Designing a minibinder for a Pseudoalteromonas threonine transporter

Target sequence: MDKVKIFNTDVEAGLRSISLLNAIYPESMGFEDLLKFDYILIYSGDFEGPDSLHPQLPNRKGELAVRRSLVREGIALMKKFGMIQSKCRKGGIFYSATEEVEPFLKLMKSEYSAKLKDNSIWCANNIAFLKKANLNVLFKD

Starting binder: MSEEERERREMRERLLEIAYNYGPDVGEFIERRLDKYGDELLDNEPFIRIFEALLEDYARSKSN

Modelled complex:
């Protein structure tokens, strides 16, 4: 079977989003922060964190463009599934995990899912530091 | 009972059989969601896709 993790699907982006949002539950996050932390979550080793979830891809600019679409679709998928809720606040739409996320994620026991949970918790514990990360610098080169 | 209701009930039973074959915790989770949100969830593509992802993850945790 295919050994490569399929990280280019909206379902996988949605799973990463609920893992991150669950780690900060009951706090919320706007879309641009979710997108930023999705990148950081995957490549956490580049930010002094745990081992990265995915190998680094050569086309970083193209990757970011595709990732934005997948994260947006993944959030929509998880809202329909009842895992993400949204609220309109000053500054836009903010997303948070529902109470259904924790029992769902406990069923996901693969090694990849365990790393995803660990990296999400690391992101949650280091939010202030990681918000200073400038992803645009990573793609200027 | 309508034909759509019968088909949906039969799909629910088959889905739960599949889920419980993977594990009782998986079966119980899916059953609770169907009970809470109704069997219309079976026509919800997001639900089906996420269910498949859960089963794939469970299989990977058991893989040889």
């Amino acid at each position: 079977m295919d050994k490569v993790k399929i990280f280019n699907t909206d379902v996988e982006a949605g799973l990463r989003s609920i893992s991150l949002l669950n780690a900060i539950y009951p706090e919320s996050m706007g879309f641009e922060d979710l997108l930023k932390f999705d990148y950081i979550l995957i490549y956490s080793g580049d930010f002094e964190g745990p081992d990265s979830l995915h190998p680094q891809l050569p086309n970083r600019k193209g990757e970011l463009a595709v990732r934005r679409s997948l994260v947006r679709e993944g959030i929509a998928l998880m809202k329909k599934f009842g895992m993400i809720q949204s609220k309109c606040r000053k500054g836009g739409i903010f997303y948070s995990a529902t109470e259904e996320v924790e029992p769902f994620l406990k069923l996901m026991k693969s090694e990849y899912s365990a790393k995803l949970k660990d990296n999400s918790i690391w992101c949650a514990n280091n939010i202030a530091f990681l918000k200073k990360a400038n992803l645009n610098v990573l793609f200027k080169d | 009972m309508s034909e759509e209701e019968r088909e949906r009930r039969e799909m629910r039973e088959r889905l739960l059989e599949i889920a419980y074959n993977y594990g009782p915790d998986v079966g119980e989770f899916i059953e609770r969601r169907l009970d809470k949100y109704g069997d219309e969830l079976l026509d919800n593509e997001p639900f089906i896709r996420i269910f498949e992802a859960l089963l794939e993850d469970y299989a990977r945790s058991k893989s040889n």

Nothing here is measured in a lab: every structure and every outcome is a computer prediction.

1. Are the binder swaps I50->T and S61->K bad news for binding? Prediction: yes, very bad news compared with the reference, the best design so far. In helix 4, I50 nestles among the target's L77, M78, F81 and F104, while S61 touches its K109. The mutant has no reliable placement. Threonine may be too small and polar for the greasy patch, and lysine may repel K109.

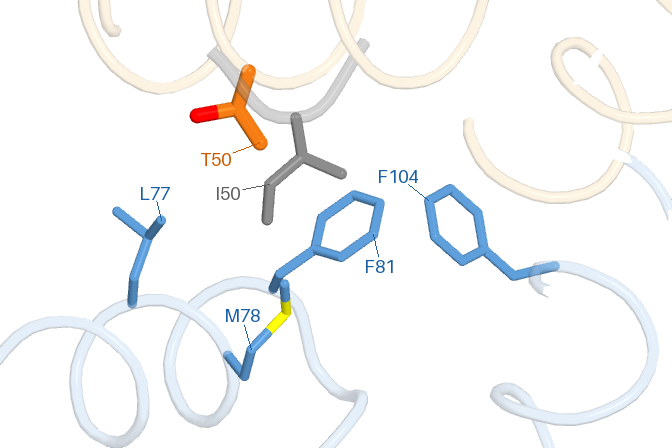
I50->T laid onto the reference pose near L77, M78, F81 and F104, with the old side chain gray, the new one orange and target residues blue. Dashes in these pictures mark polar contacts in a single prediction; the text goes by what most predictions agree on, which may be fewer bonds.

2. Are K36->M and D57->E likely to harm binding? Prediction: yes, severely. K36, in helix 2, forms a salt bridge with target E100. D57, in helix 4, hydrogen-bonds to the target's K109 and S110 backbone and to its S110 and S113 side chains. The mutant's position is uncertain, but methionine cannot make the bridge, and the longer glutamate may overshoot those partners.

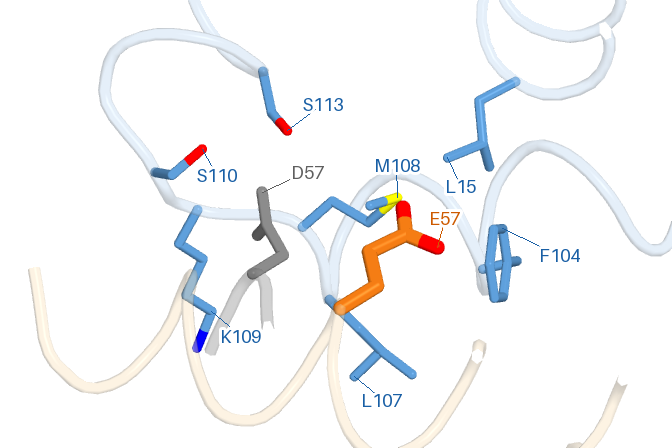
D57->E laid onto the reference pose near target M108, K109, S110 and S113.

3. Would F29->Q and R49->M help or hurt the interaction? Prediction: hurt badly. F29, in helix 2, rests against target F104 and L107, while R49, in helix 4, pairs with target D10 and touches V11. No convincing complex emerges, plausibly because both an aromatic contact and a charge pair are gone.

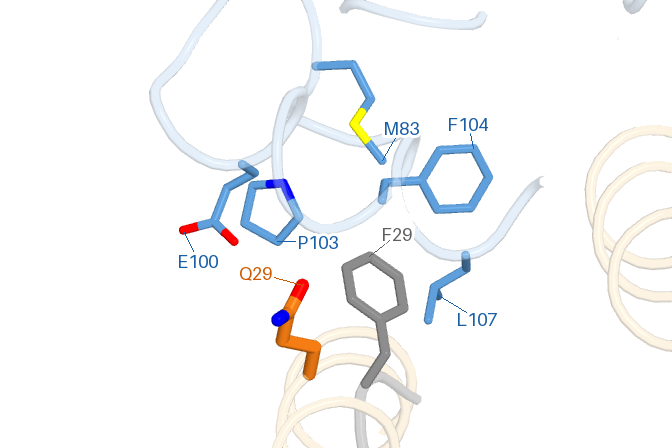
F29->Q near target P103, F104 and L107.

4. Do Y37->A and L54->Y spell trouble for binding? Prediction: yes, serious trouble. Y37, in helix 2, has no lasting target contact here, whereas L54, in helix 4, lies against the target's F104 and L107. The mutant cannot be placed with confidence. A bulky, polar-tipped tyrosine may not fit where leucine does.

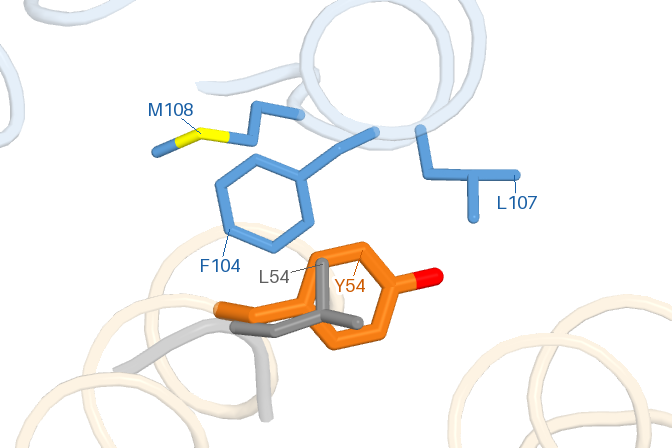
L54->Y near target F104, L107 and M108.

5. Is harm to binding likely from R33->Y and A59->E? Prediction: no, they are about neutral, so the reference stays. In helix 2, Y33 keeps arginine's packing and backbone hydrogen bond with target F81, but only rests against E100 where arginine formed a salt bridge. Binder Y37 gains a hydrogen bond to E100 and binder F29 reaches target P103, perhaps compensating. Position 59, in helix 4, has no steady contact either way.

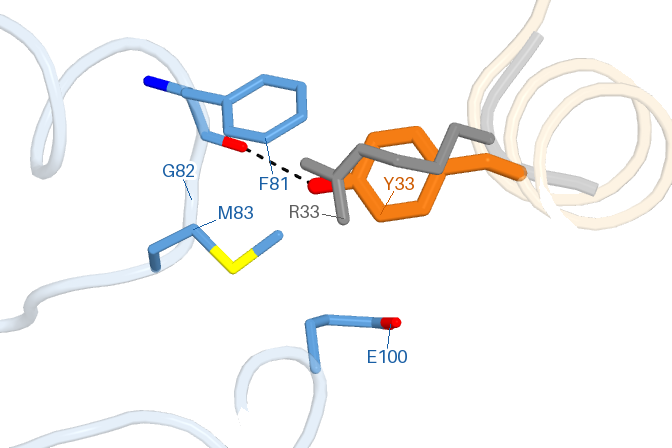
R33->Y near target F81, M83 and E100.

6. Would D25->E and P46->A strengthen or weaken binding? Prediction: strengthen it, and this mutant becomes the reference. In helix 2, E25 keeps aspartate's contact with target L107 and salt bridge to K109. In helix 4, A46 touches target L77 but loses proline's contact with K80. Binder Y37 gains a hydrogen bond to target E100. Glutamate's reach or alanine's preference for helices may help, but neither swap is tested alone.

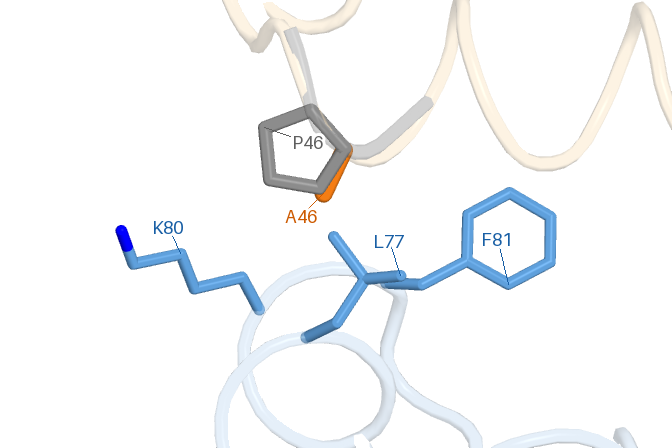
P46->A near target L77, K80 and F81.

7. Are I50->L and S61->L bad news for binding? Prediction: yes, very bad. L50 still meets the target's M78, F81 and F104 but loses L77, while L61 touches target K109 as serine does. Isoleucine's branching may suit this patch better, although so small a contact change hardly explains so large a drop.

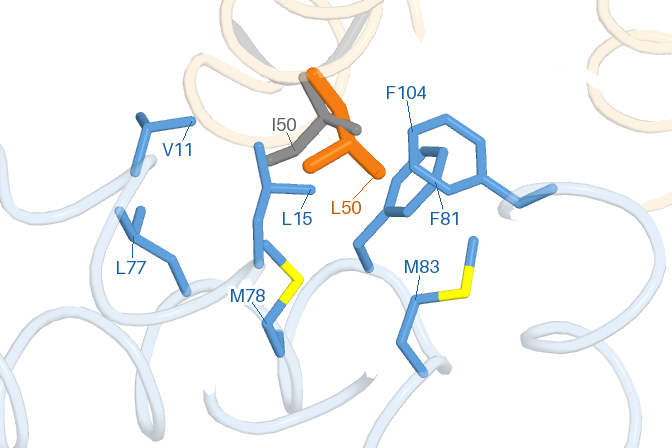
I50->L among target L77, M78, F81 and F104.

8. Are A46->T and N64->D likely to be harmful to binding? Prediction: yes, likely harmful. T46 still touches target L77, but binder I50 loses that contact and binder Y37 loses its bond to target E100. At the binder's tail, N64 only grazes target E111. D64 hydrogen-bonds to that residue's backbone but brings like charges together, which may cancel the gain.

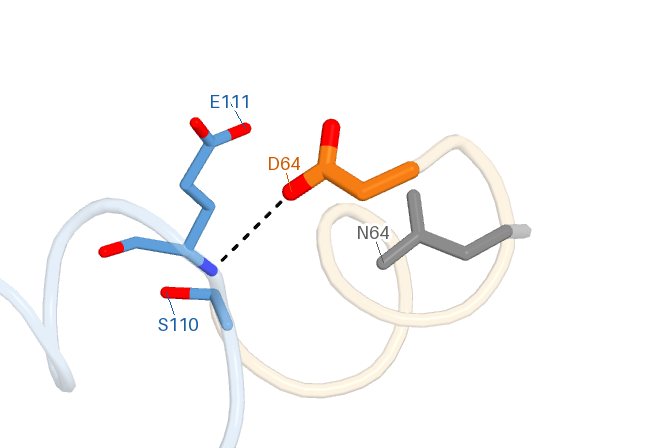
N64->D near target S110 and E111.

9. Would D57->F and S61->Y help or hurt the interaction? Prediction: hurt a great deal. In the reference, both positions face the target loop around K109, and the mutant finds no dependable pose. Phenylalanine cannot supply aspartate's hydrogen bonds, and the new rings may crowd the loop.

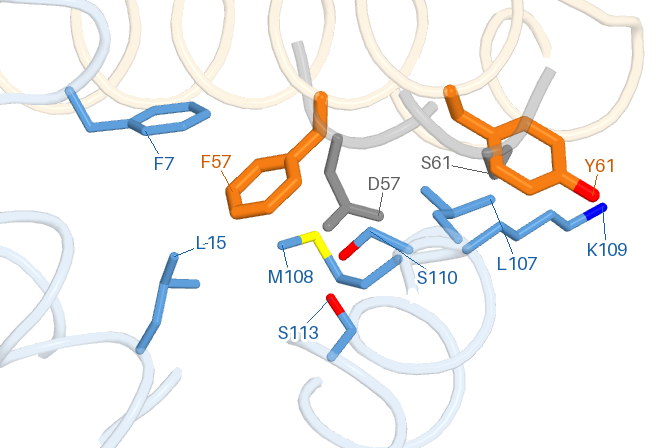
D57->F and S61->Y near target M108, K109, S110 and S113.

10. Are N44->H and R49->Q a setback for binding? Prediction: yes, a large one. In a binder loop, H44 loses asparagine's hydrogen bond to the backbone of target K80. Q49 gives up the salt bridge to target D10 and merely brushes N8, V11 and L77. Binder A46 and I50 also lose target L77, suggesting that this end of the helix loosens.

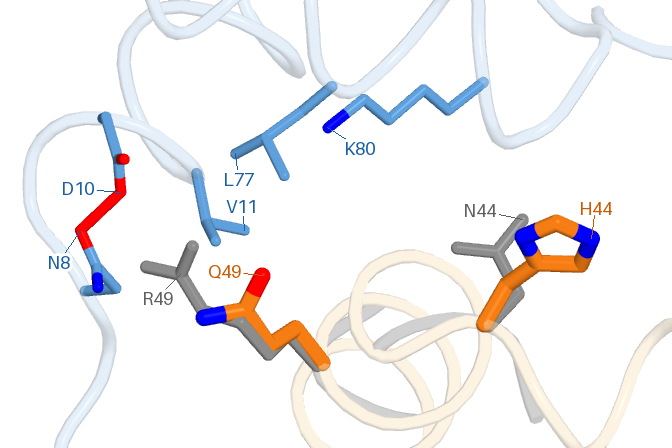
R49->Q and N44->H near target N8, D10, V11, L77 and K80.

11. Are E25->Q and L54->I likely to damage binding? Prediction: yes, heavily. Uncharged Q25 loses the salt bridge and only skims target L107 and K109. I54 keeps target F104 but loses L107, and binder I50 slips off target L77. Both charge and side-chain shape may matter here.

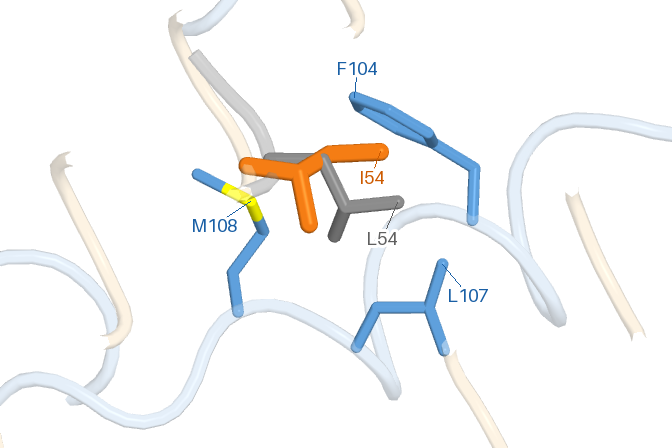
L54->I near target F104, L107 and M108.

12. Would E25->Y and R33->W help or hurt binding? Prediction: hurt sharply. In the reference, E25 and R33 form salt bridges with target K109 and E100, respectively. The mutant has no trustworthy placement. Neither ring can replace a charge, and tryptophan may be too large beside target F81.

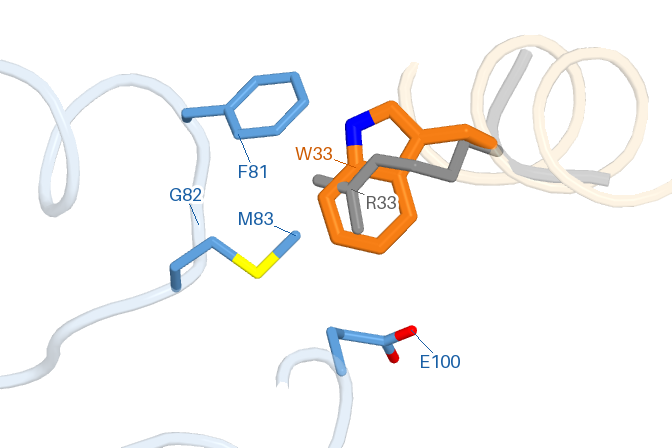
R33->W near target F81, M83 and E100.

13. Are N44->Q and I50->W bad news for binding? Prediction: yes, very bad, with no reliable pose to inspect. Tryptophan probably overfills isoleucine's place among target L77, M78, F81 and F104. The longer glutamine may also miss asparagine's bond to the backbone of target K80.

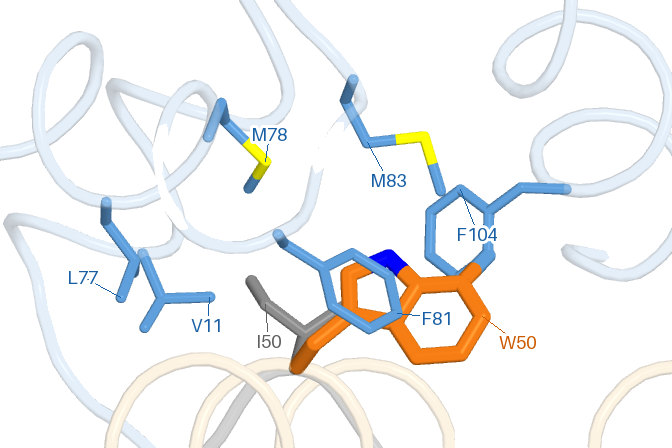
I50->W among target L77, M78, F81 and F104.

14. Are E25->D and Y58->F likely to harm binding? Prediction: yes, likely harmful. D25 retains the contacts with target L107 and K109, while F58, in helix 4, loses tyrosine's faint touch on L107. The contacts explain little. The result fits a preference for glutamate at 25, but the lost hydroxyl could also be responsible.

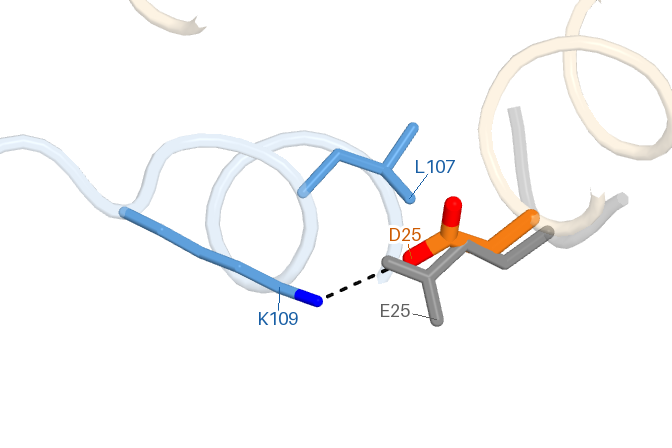
E25->D near target L107 and K109.

15. Would R33->M and L54->F help or hurt the interaction? Prediction: hurt greatly. M33 rests against target E100, losing both the salt bridge to it and the hydrogen bond to the F81 backbone. F54 adds target M108 to leucine's contacts with F104 and L107. The extra packing may not repay the lost bonds, or the ring may itself fit poorly.

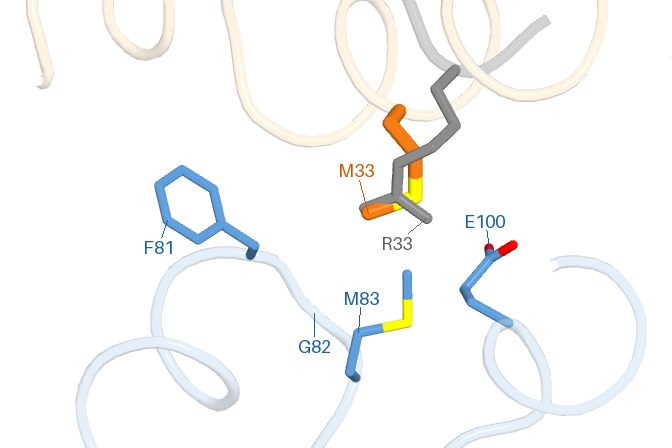
R33->M near target F81, M83 and E100.

16. Do K36->N and R49->F spell trouble for binding? Prediction: yes, serious trouble, and the mutant's position is unresolved. The swaps remove the positive charges that pair with target E100 and D10, a plausible cause of the drop.

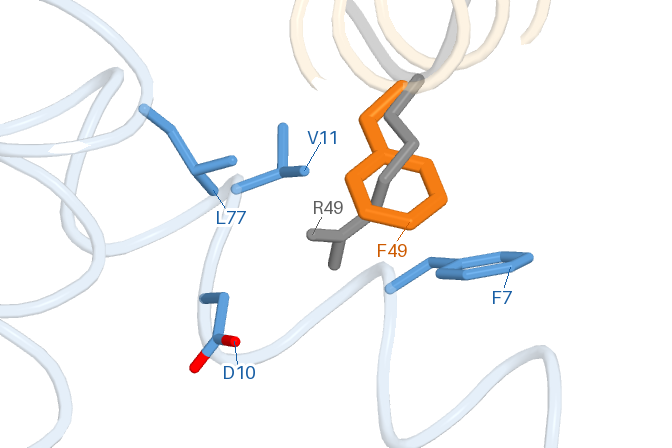
R49->F near target F7, D10, V11 and L77.

17. Are M11->K and F29->Y likely to be harmful to binding? Prediction: no, likely beneficial, and this mutant becomes the reference. Y29 keeps the ring's contacts with target P103, F104 and L107 and adds a hydrogen bond to the E100 backbone. Binder F47 now reaches target L77 and K80, and binder I50 reaches target V11. Position 11, in helix 1, has no steady contact before or after, so tyrosine is the likelier contributor, though it is not tested alone.

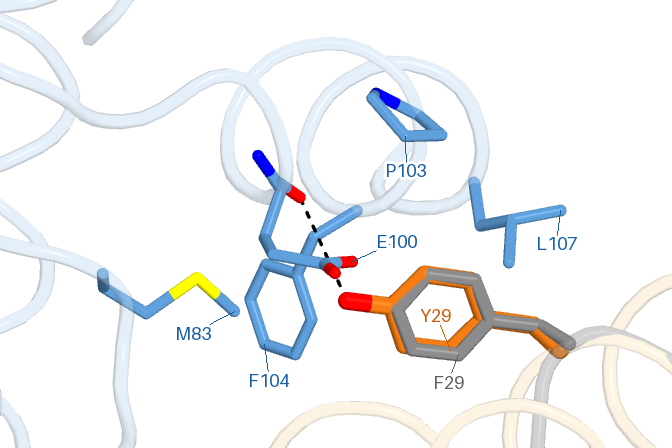
F29->Y near target E100, P103, F104 and L107.

18. Would R33->F and A53->V help or hurt the interaction? Prediction: help, and both swaps are kept. F33 gives up arginine's hydrogen bond to the target F81 backbone and its E100 contact, settling against F81 and M83. In helix 4, A53 only grazes target V11 and L15, whereas V53 presses against L15. Binder Y29 loses its new hydrogen bond, so added hydrophobic packing seems to outweigh the polar losses.

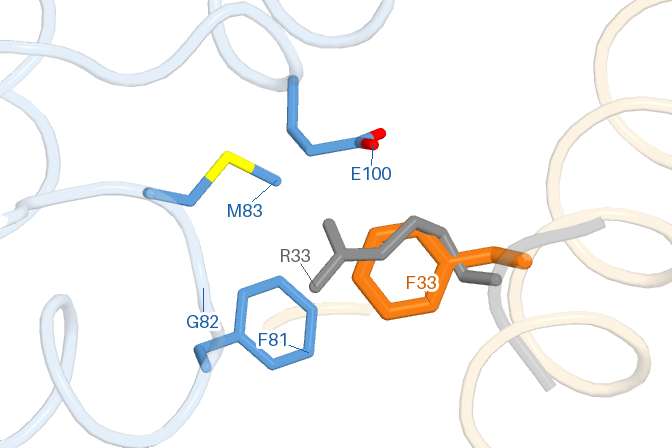
R33->F near target F81, M83 and E100.

This last mutant is the best overall. It carries M11->K, D25->E, F29->Y, R33->F, P46->A and A53->V, has a confidently modelled interface, and is predicted to bind far better than the starting design.

Final binder: MSEEERERREKRERLLEIAYNYGPEVGEYIERFLDKYGDELLDNEAFIRIFEVLLEDYARSKSN

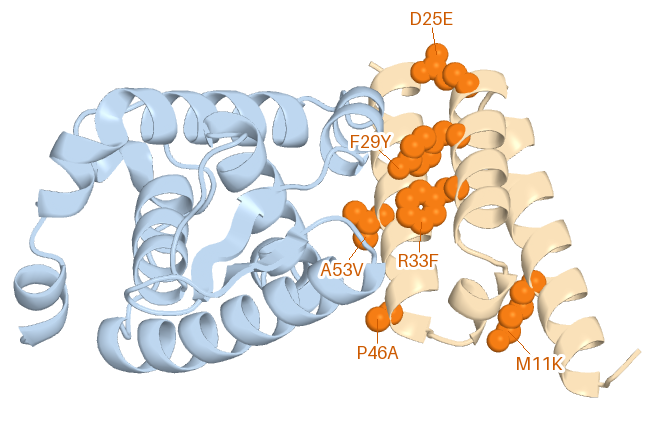
The final complex, with the target pale blue, the binder pale orange and side chains that differ from the start as orange spheres.

What does this target want from a binder? Because swaps come in pairs, preferences at single positions remain inferences. The predictions favor a closely fitted hydrophobic center: binder I50 among target L77, M78, F81 and F104, and binder L54 against target F104 and L107. Around it, they favor binder rings at 29, 33 and 47, a small alanine at 46, and valine at 53 to reach target L15.

At the rim, the predictions favor binder D57 hydrogen-bonding to the target's K109 to S113 stretch, with a small serine at 61. They also favor binder E25 opposite target K109, and binder K36 and Y37 opposite target E100. Binder N44 and R49 appear worth keeping, although their earlier bonds to target K80 and D10 are not evident in the final model.

The predictions argue against reshaping 50 or 54, altering D57, removing the charges at 25, 36 or 49, and placing an acid beside target E111. Position 33 is more forgiving: mutants with phenylalanine or tyrosine there are predicted to gain or hold their ground, while those with methionine or tryptophan fall far behind.